# Interface mutations in a nanobody against glutathione peroxidase

Target, eutherian glutathione peroxidase: VSLVVNVASQCGFTDQHYQALQQLQRDLGPHHFNVLAFPCNQFGQQEPDSNKEIESFARRTYSVSFPMFSKIAVTGTGAHPAFKYLTQTSGKEPTWNFWKYLVAPDGKVVGAWDPTVSVDEIKPQITALVRKLILQKREDL

Starting nanobody (both chains numbered sequentially): QLQLVESGGGLVQAGGSMRLSCAASRNIINFFVGWHRQAPGKQRELVAKIYGTSTDYADSVKGRFTISRDNTKNTVYLQMNSLKVEDTAVYYCAAVDPRSAPKYWGQGTQVTVSS

Here is the predicted structure of the unmutated complex.
Amino acid sequence: VSLVVNVASQCGFTDQHYQALQQLQRDLGPHHFNVLAFPCNQFGQQEPDSNKEIESFARRTYSVSFPMFSKIAVTGTGAHPAFKYLTQTSGKEPTWNFWKYLVAPDGKVVGAWDPTVSVDEIKPQITALVRKLILQKREDL
Amino acid sequence: QLQLVESGGGLVQAGGSMRLSCAASRNIINFFVGWHRQAPGKQRELVAKIYGTSTDYADSVKGRFTISRDNTKNTVYLQMNSLKVEDTAVYYCAAVDPRSAPKYWGQGTQVTVSS
Repeated sequence: VSLVVNVASQCGFTDQHYQALQQLQRDLGPHHFNVLAFPCNQFGQQEPDSNKEIESFARRTYSVSFPMFSKIAVTGTGAHPAFKYLTQTSGKEPTWNFWKYLVAPDGKVVGAWDPTVSVDEIKPQITALVRKLILQKREDL
Repeated sequence: QLQLVESGGGLVQAGGSMRLSCAASRNIINFFVGWHRQAPGKQRELVAKIYGTSTDYADSVKGRFTISRDNTKNTVYLQMNSLKVEDTAVYYCAAVDPRSAPKYWGQGTQVTVSS
């Protein structure tokens, strides 16, 4: 199970999201769950720094332990293939920083949320999906 | 600072229509704007939201309600059609500045749907 997020370091949503995403990674990481963070500078020019500086900021300020990728485009003709897939499958294109896409292990997009929906609001759905996978694996033994 | 004032609420018969307005004290073209409602004894719930040309709706109102805006008047509208008694609530306008993420609320307008 993955939560795919386009992130930015200089956004009003940054502090709340990084804190909550790191807590989510701590809570669910042992259970086949990861936050996958993709920096993007397309919205408000709020991710201008280098990939190295972006990662350093996240690790230093928020103790981030989830994977952080190189900066990408998430919308338009140059959008990264992962975000083209997320948009096409969900029907939901990123309109700002901190769009969140919940992806099941089979690659289906189970939910997509804009930055005004907090991580805490979606956490119950994420937890339920992770618990379902744990139970299914135990039954297959 | 941003002020939001809702208007257009009142009493309407089931099956009827009503349009709510949310007037902003300044330009909100680049804000996330949403309508929420709170029925007696229930938690406030999102009804509809708009950002740029992107709109989204709660399942309970999809196909009956339409959010739109007029940027020349700094106003966001909620067109409510095929109203049901279950739509009775106080309707609130909310706006979020995406750059810094402060959230602003209006005072609300009462919508009462009679059978």

Every structure and binding outcome here came from prediction, not measurement.

## D56K+S100T

The mutant D56K+S100T was predicted to diminish binding sharply relative to the starting design, which remained the current lead. In the binder's CDR2, D56 had formed a salt bridge with target K92, while S100 in CDR3 had only grazed target G12. The mutant could not be placed reliably on the target. Lysine at 56 would have set like charges face to face, a plausible cause, although S100T may have contributed.

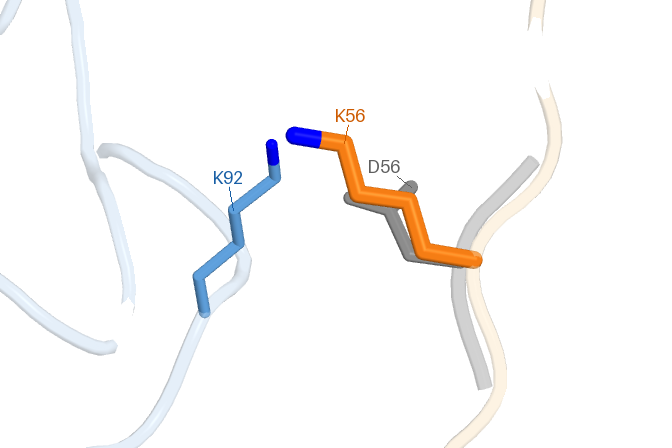
D56K is shown near target K92, with the old side chain gray, the new one orange and the target blue. The close-ups each come from a single predicted structure, whose polar contacts are dashed; the text follows the consensus of the predictions, so the two can differ.

## S100H+A101I

A large predicted loss of binding followed S100H+A101I. Binder A101 in CDR3 had rested against target G12 and the helical residue F13, with S100 at the margin of the interface. Both mutations added bulk, and no dependable binding mode emerged, suggesting that this stretch of the loop had little room to spare.

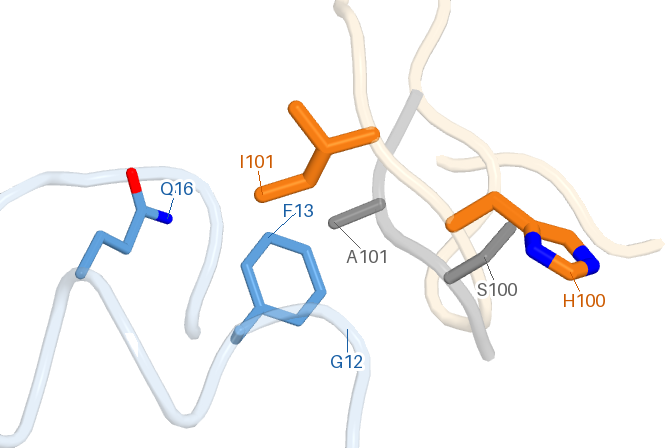
A101I and S100H are shown with target G12, F13 and Q16.

## D56Y+R99S

Together, D56Y+R99S greatly diminished predicted binding. Binder R99 in CDR3 had lain against target W96 and hydrogen-bonded to the backbone of target G44, while its own backbone bonded to target G12 and Q46. Serine lacked arginine's reach, and tyrosine at 56 lacked the charge to pair with target K92. Either change could explain why the mutant's position was uncertain.

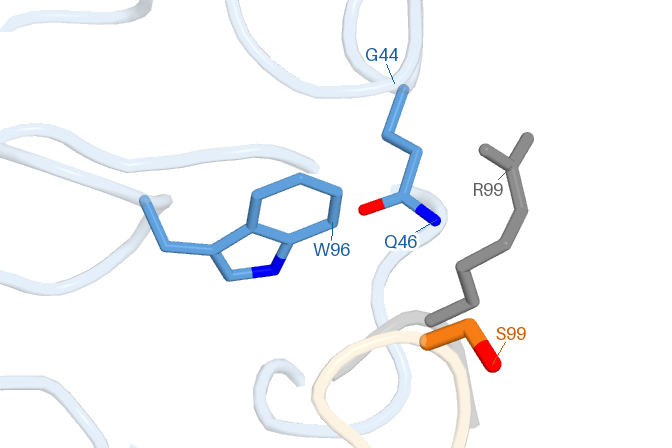
R99S is shown with target G44, Q46 and W96.

## F32M+K49H

With F32M+K49H, binding was predicted to fall far below that of the current lead. The ring of binder F32 in CDR1 had sat against target W96, D114, P115 and T116, and binder K49 in CDR2 had made a salt bridge to the same D114. No convincing complex was obtained. Flexible methionine was probably a poor substitute for a flat ring, and shorter, mostly neutral histidine for a charged lysine.

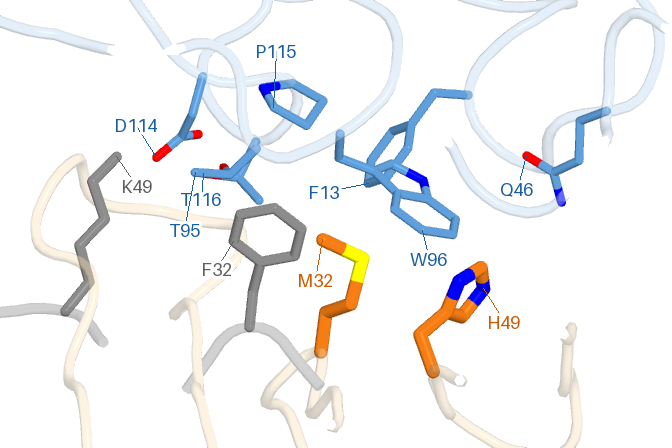
F32M and K49H appear among target F13, Q46, T95, W96, D114, P115 and T116.

## Y51F+P98S

The mutant Y51F+P98S was predicted to boost binding and became the current lead. Binder Y51 in CDR2 had contacted target T95; phenylalanine, lacking the hydroxyl, also reached target W96. In CDR3, S98 preserved proline's packing and backbone hydrogen bond with that tryptophan. Added aromatic contact or a less constrained loop may have helped, but the two effects could not be separated.

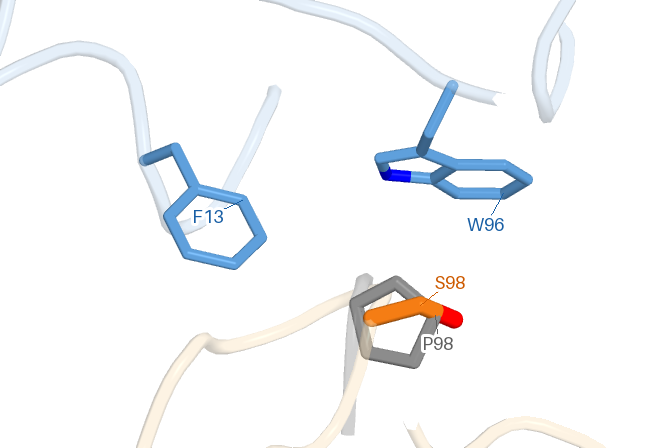
P98S is shown beside target F13 and W96.

## D56N+D97N

Introduced into the new lead, D56N+D97N was predicted to diminish binding severely. Binder D56 had paired with target K92, whereas D97 in CDR3 had merely brushed target F13. Asparagine kept roughly the shape of each aspartate, so the absence of a reliable complex pointed to a role for charge at one or both positions.

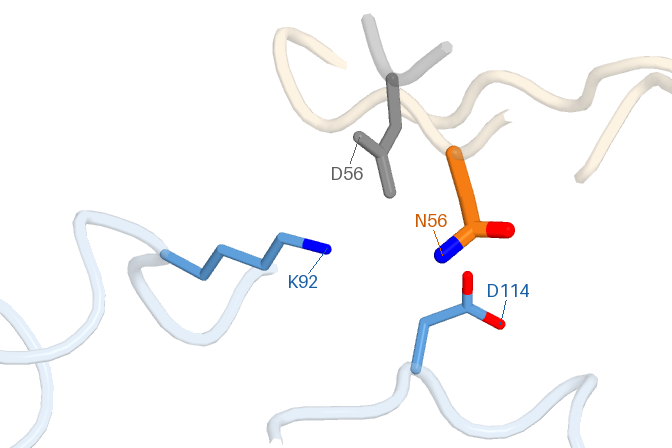
D56N is shown with target K92 and D114.

## F32Y+D56Y

Predicted binding dropped steeply with F32Y+D56Y, and the mutant's orientation was unresolved. A hydroxyl on binder F32 may have been hard to accommodate where the ring met target W96 and the D114 to T116 stretch. However, D56Y again removed the charge facing target K92, so the cost of F32Y alone remained unknown.

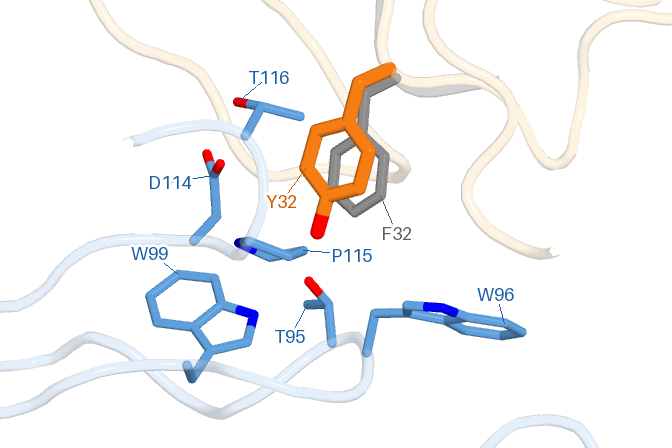
F32Y appears among target T95, W96, W99, D114, P115 and T116.

## K49Q+S100N

The pair K49Q+S100N was expected to diminish binding greatly. In the current lead, binder K49 both lay against target D114 and formed a salt bridge with it, while S100 hardly met target G12. No trustworthy arrangement emerged. Glutamine could donate hydrogen bonds but carried no charge, which may have mattered more than the peripheral change at 100.

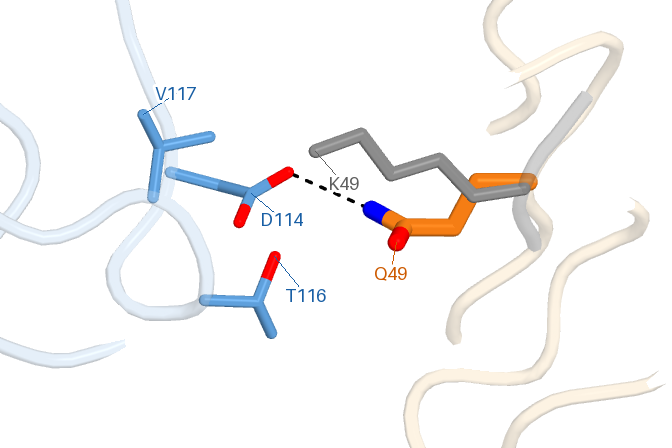
K49Q is shown with target D114, T116 and V117.

## S98T+R99I

Modelled binding was much diminished by S98T+R99I. Yet binder T98 kept serine's packing and backbone hydrogen bond with target W96. Likewise, I99 kept the backbone hydrogen bond to target G12, which was all that remained of R99's contacts in the current lead. The contacts therefore did not explain the loss, though adjacent β-branched residues might have strained CDR3.

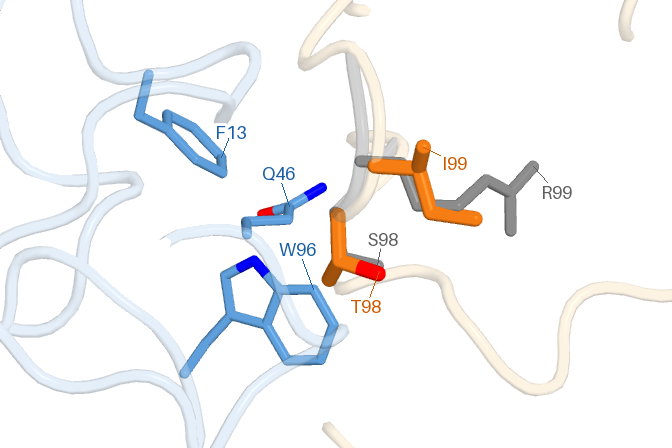
R99I and S98T are shown with target F13, Q46 and W96.

## F51V+S54G

For F51V+S54G, the prediction was a large decline in binding. Binder F51 had leaned on target T95 and W96; valine instead met target D114 and P115 and made a backbone hydrogen bond to T95. Nearby in CDR2, G54 skimmed target T95 as serine had, and T53 gained a backbone hydrogen bond to it.

Elsewhere, binder F32 exchanged target D114 and P115 for F13, and binder V96 lost target T116. The new hydrogen bonds apparently did not compensate for this rearranged packing.

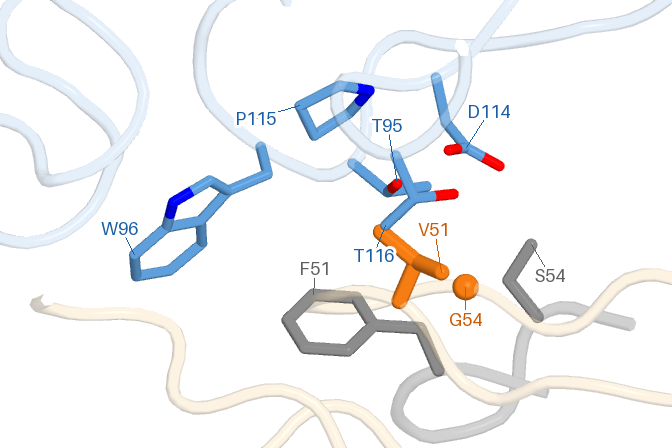
F51V and S54G appear with target T95, W96, D114, P115 and T116.

## K49I+S98R

Combining K49I+S98R was predicted to diminish binding drastically. Isoleucine could not replace binder K49's salt bridge to target D114, and arginine put a long, charged side chain where S98 had fitted against target W96. With no reliable structure for the mutant, lost charge pairing and crowding both remained possible causes.

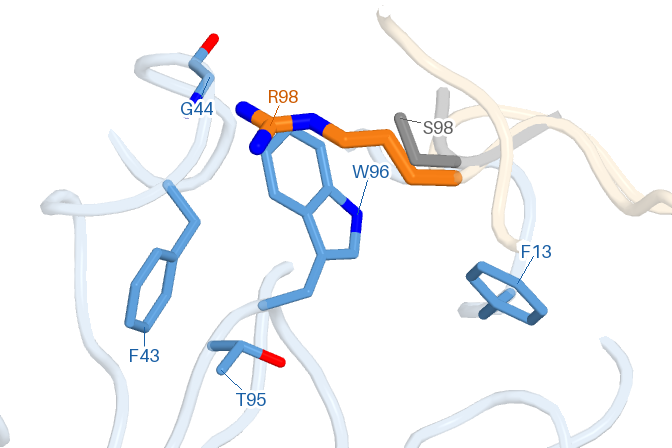
S98R, laid onto the earlier design's pose, is shown with target F13, F43, G44, T95 and W96.

## S98I+S100L

The mutant S98I+S100L fell far short of the current lead in predicted binding and had no well-defined placement. Of the binder serines replaced, S98 had adjoined target W96 and S100 had lightly touched target G12. Larger hydrophobic groups might have seemed suited to a site containing tryptophan, but perhaps they crowded or reshaped the loop.

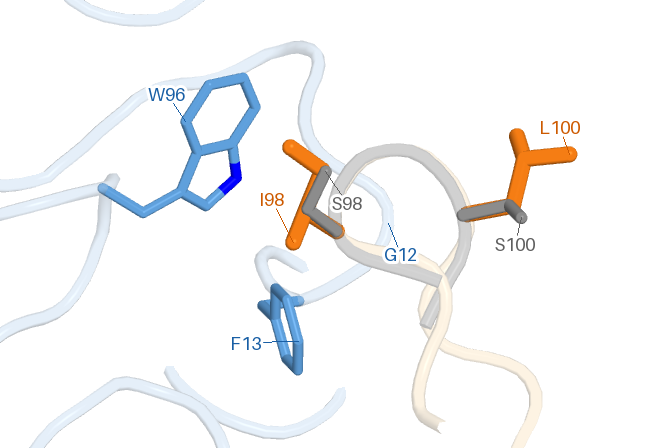
S98I and S100L are shown with target G12, F13 and W96.

## D56S+S98D

Binding was computed to diminish heavily with D56S+S98D. Serine at binder position 56 gave up the charge that had paired with target K92, while aspartate at 98 brought a charge, probably costly to bury, to the position beside target W96. The modelled complex was too uncertain to distinguish these effects.

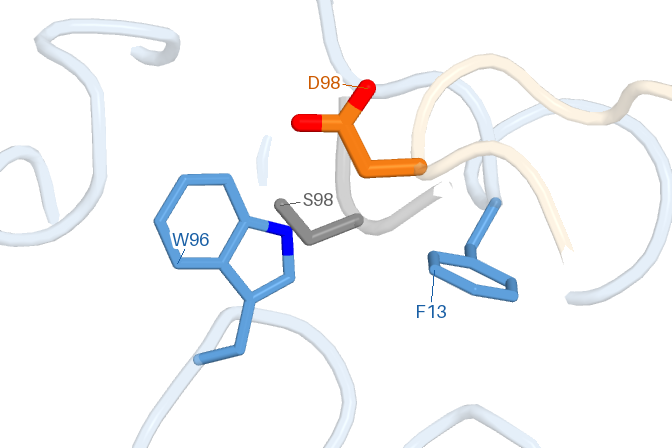
S98D is shown beside target F13 and W96.

## V96I+R99Y

A predicted boost in binding followed V96I+R99Y, which became the current lead. In CDR3, I96 retained valine's contacts with target F13 and T116 while offering slightly more hydrophobic surface. Binder Y99 kept the backbone hydrogen bond to target G12 and added packing against target G44, Q46 and W96, which arginine had ceased to engage in the preceding lead. The broad ring plausibly covered this patch better, although isoleucine may have shared the credit.

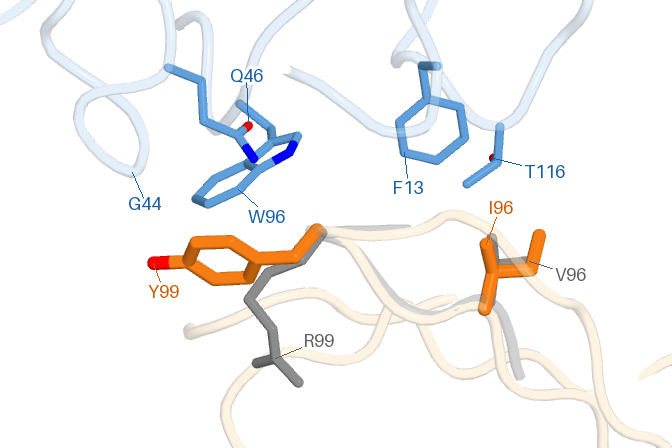
R99Y and V96I appear with target F13, G44, Q46, W96 and T116.

## F51L+S100T

Against that lead, F51L+S100T was predicted to diminish binding substantially. Where binder F51 had pressed against target T95 and W96, leucine made only glancing contact. Binder T100, like serine, scarcely reached target G12. Loss of the aromatic ring was thus the likelier cause, implying that hydrophobicity alone was insufficient at 51.

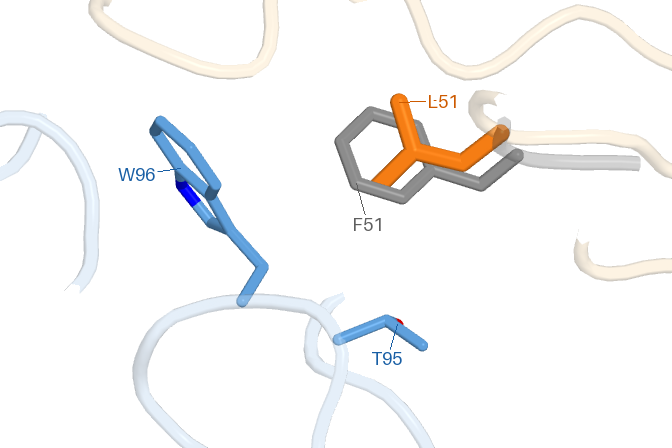
F51L is shown with target T95 and W96.

## F51Q+D56Y

The mutations F51Q+D56Y greatly diminished predicted binding, leaving the current lead unchanged. Polar glutamine replaced the binder ring that had met target T95 and W96, and tyrosine removed the acidic partner of target K92. Either could account for the lack of a credible bound structure.

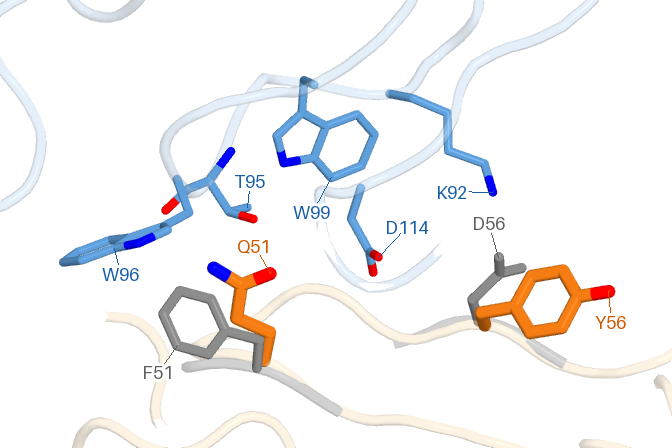
F51Q and D56Y, laid onto the earlier design's pose, are shown with target K92, T95, W96, W99 and D114.

## The resulting design

The best design of the series carried Y51F+V96I+P98S+R99Y. It was predicted to bind far better than the starting nanobody, and its interface was modelled with moderate confidence.

Final sequence: QLQLVESGGGLVQAGGSMRLSCAASRNIINFFVGWHRQAPGKQRELVAKIFGTSTDYADSVKGRFTISRDNTKNTVYLQMNSLKVEDTAVYYCAAIDSYSAPKYWGQGTQVTVSS

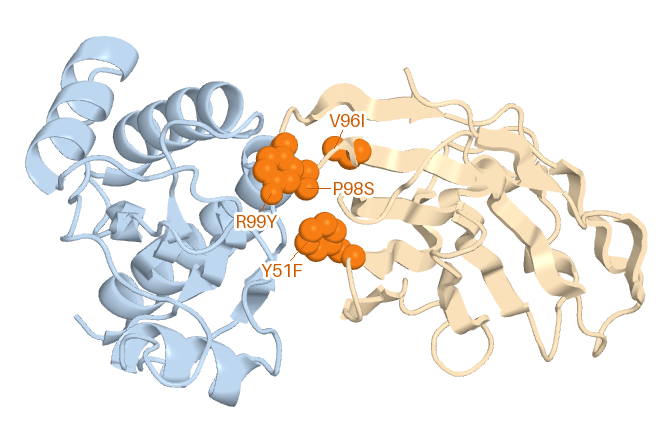
The whole final complex is shown with the target pale blue, the binder pale orange and the side chains that differ from the start as orange spheres.

## What the target asked of a binder

The predictions favored aromatic packing around target W96. Binder F32 linked that tryptophan to target D114, P115 and T116, F51 linked it to target T95, and Y99 to target G44 and Q46. Binder I96 supplied aliphatic contact with target F13 and T116. Complementary charges completed the interface, with binder K49 opposite target D114 and binder D56 opposite target K92. Every mutant that replaced either charge fared far worse.

In CDR3, the predictions favored small side chains at S98, S100 and A101, with the backbone at 98 and 99 hydrogen-bonded to target W96 and G12, respectively. They disfavored neutralizing or reversing the paired charges, replacing F32, losing the ring at 51 and enlarging the small CDR3 residues. Because all mutations were made in pairs, each preference for a single position remained an inference.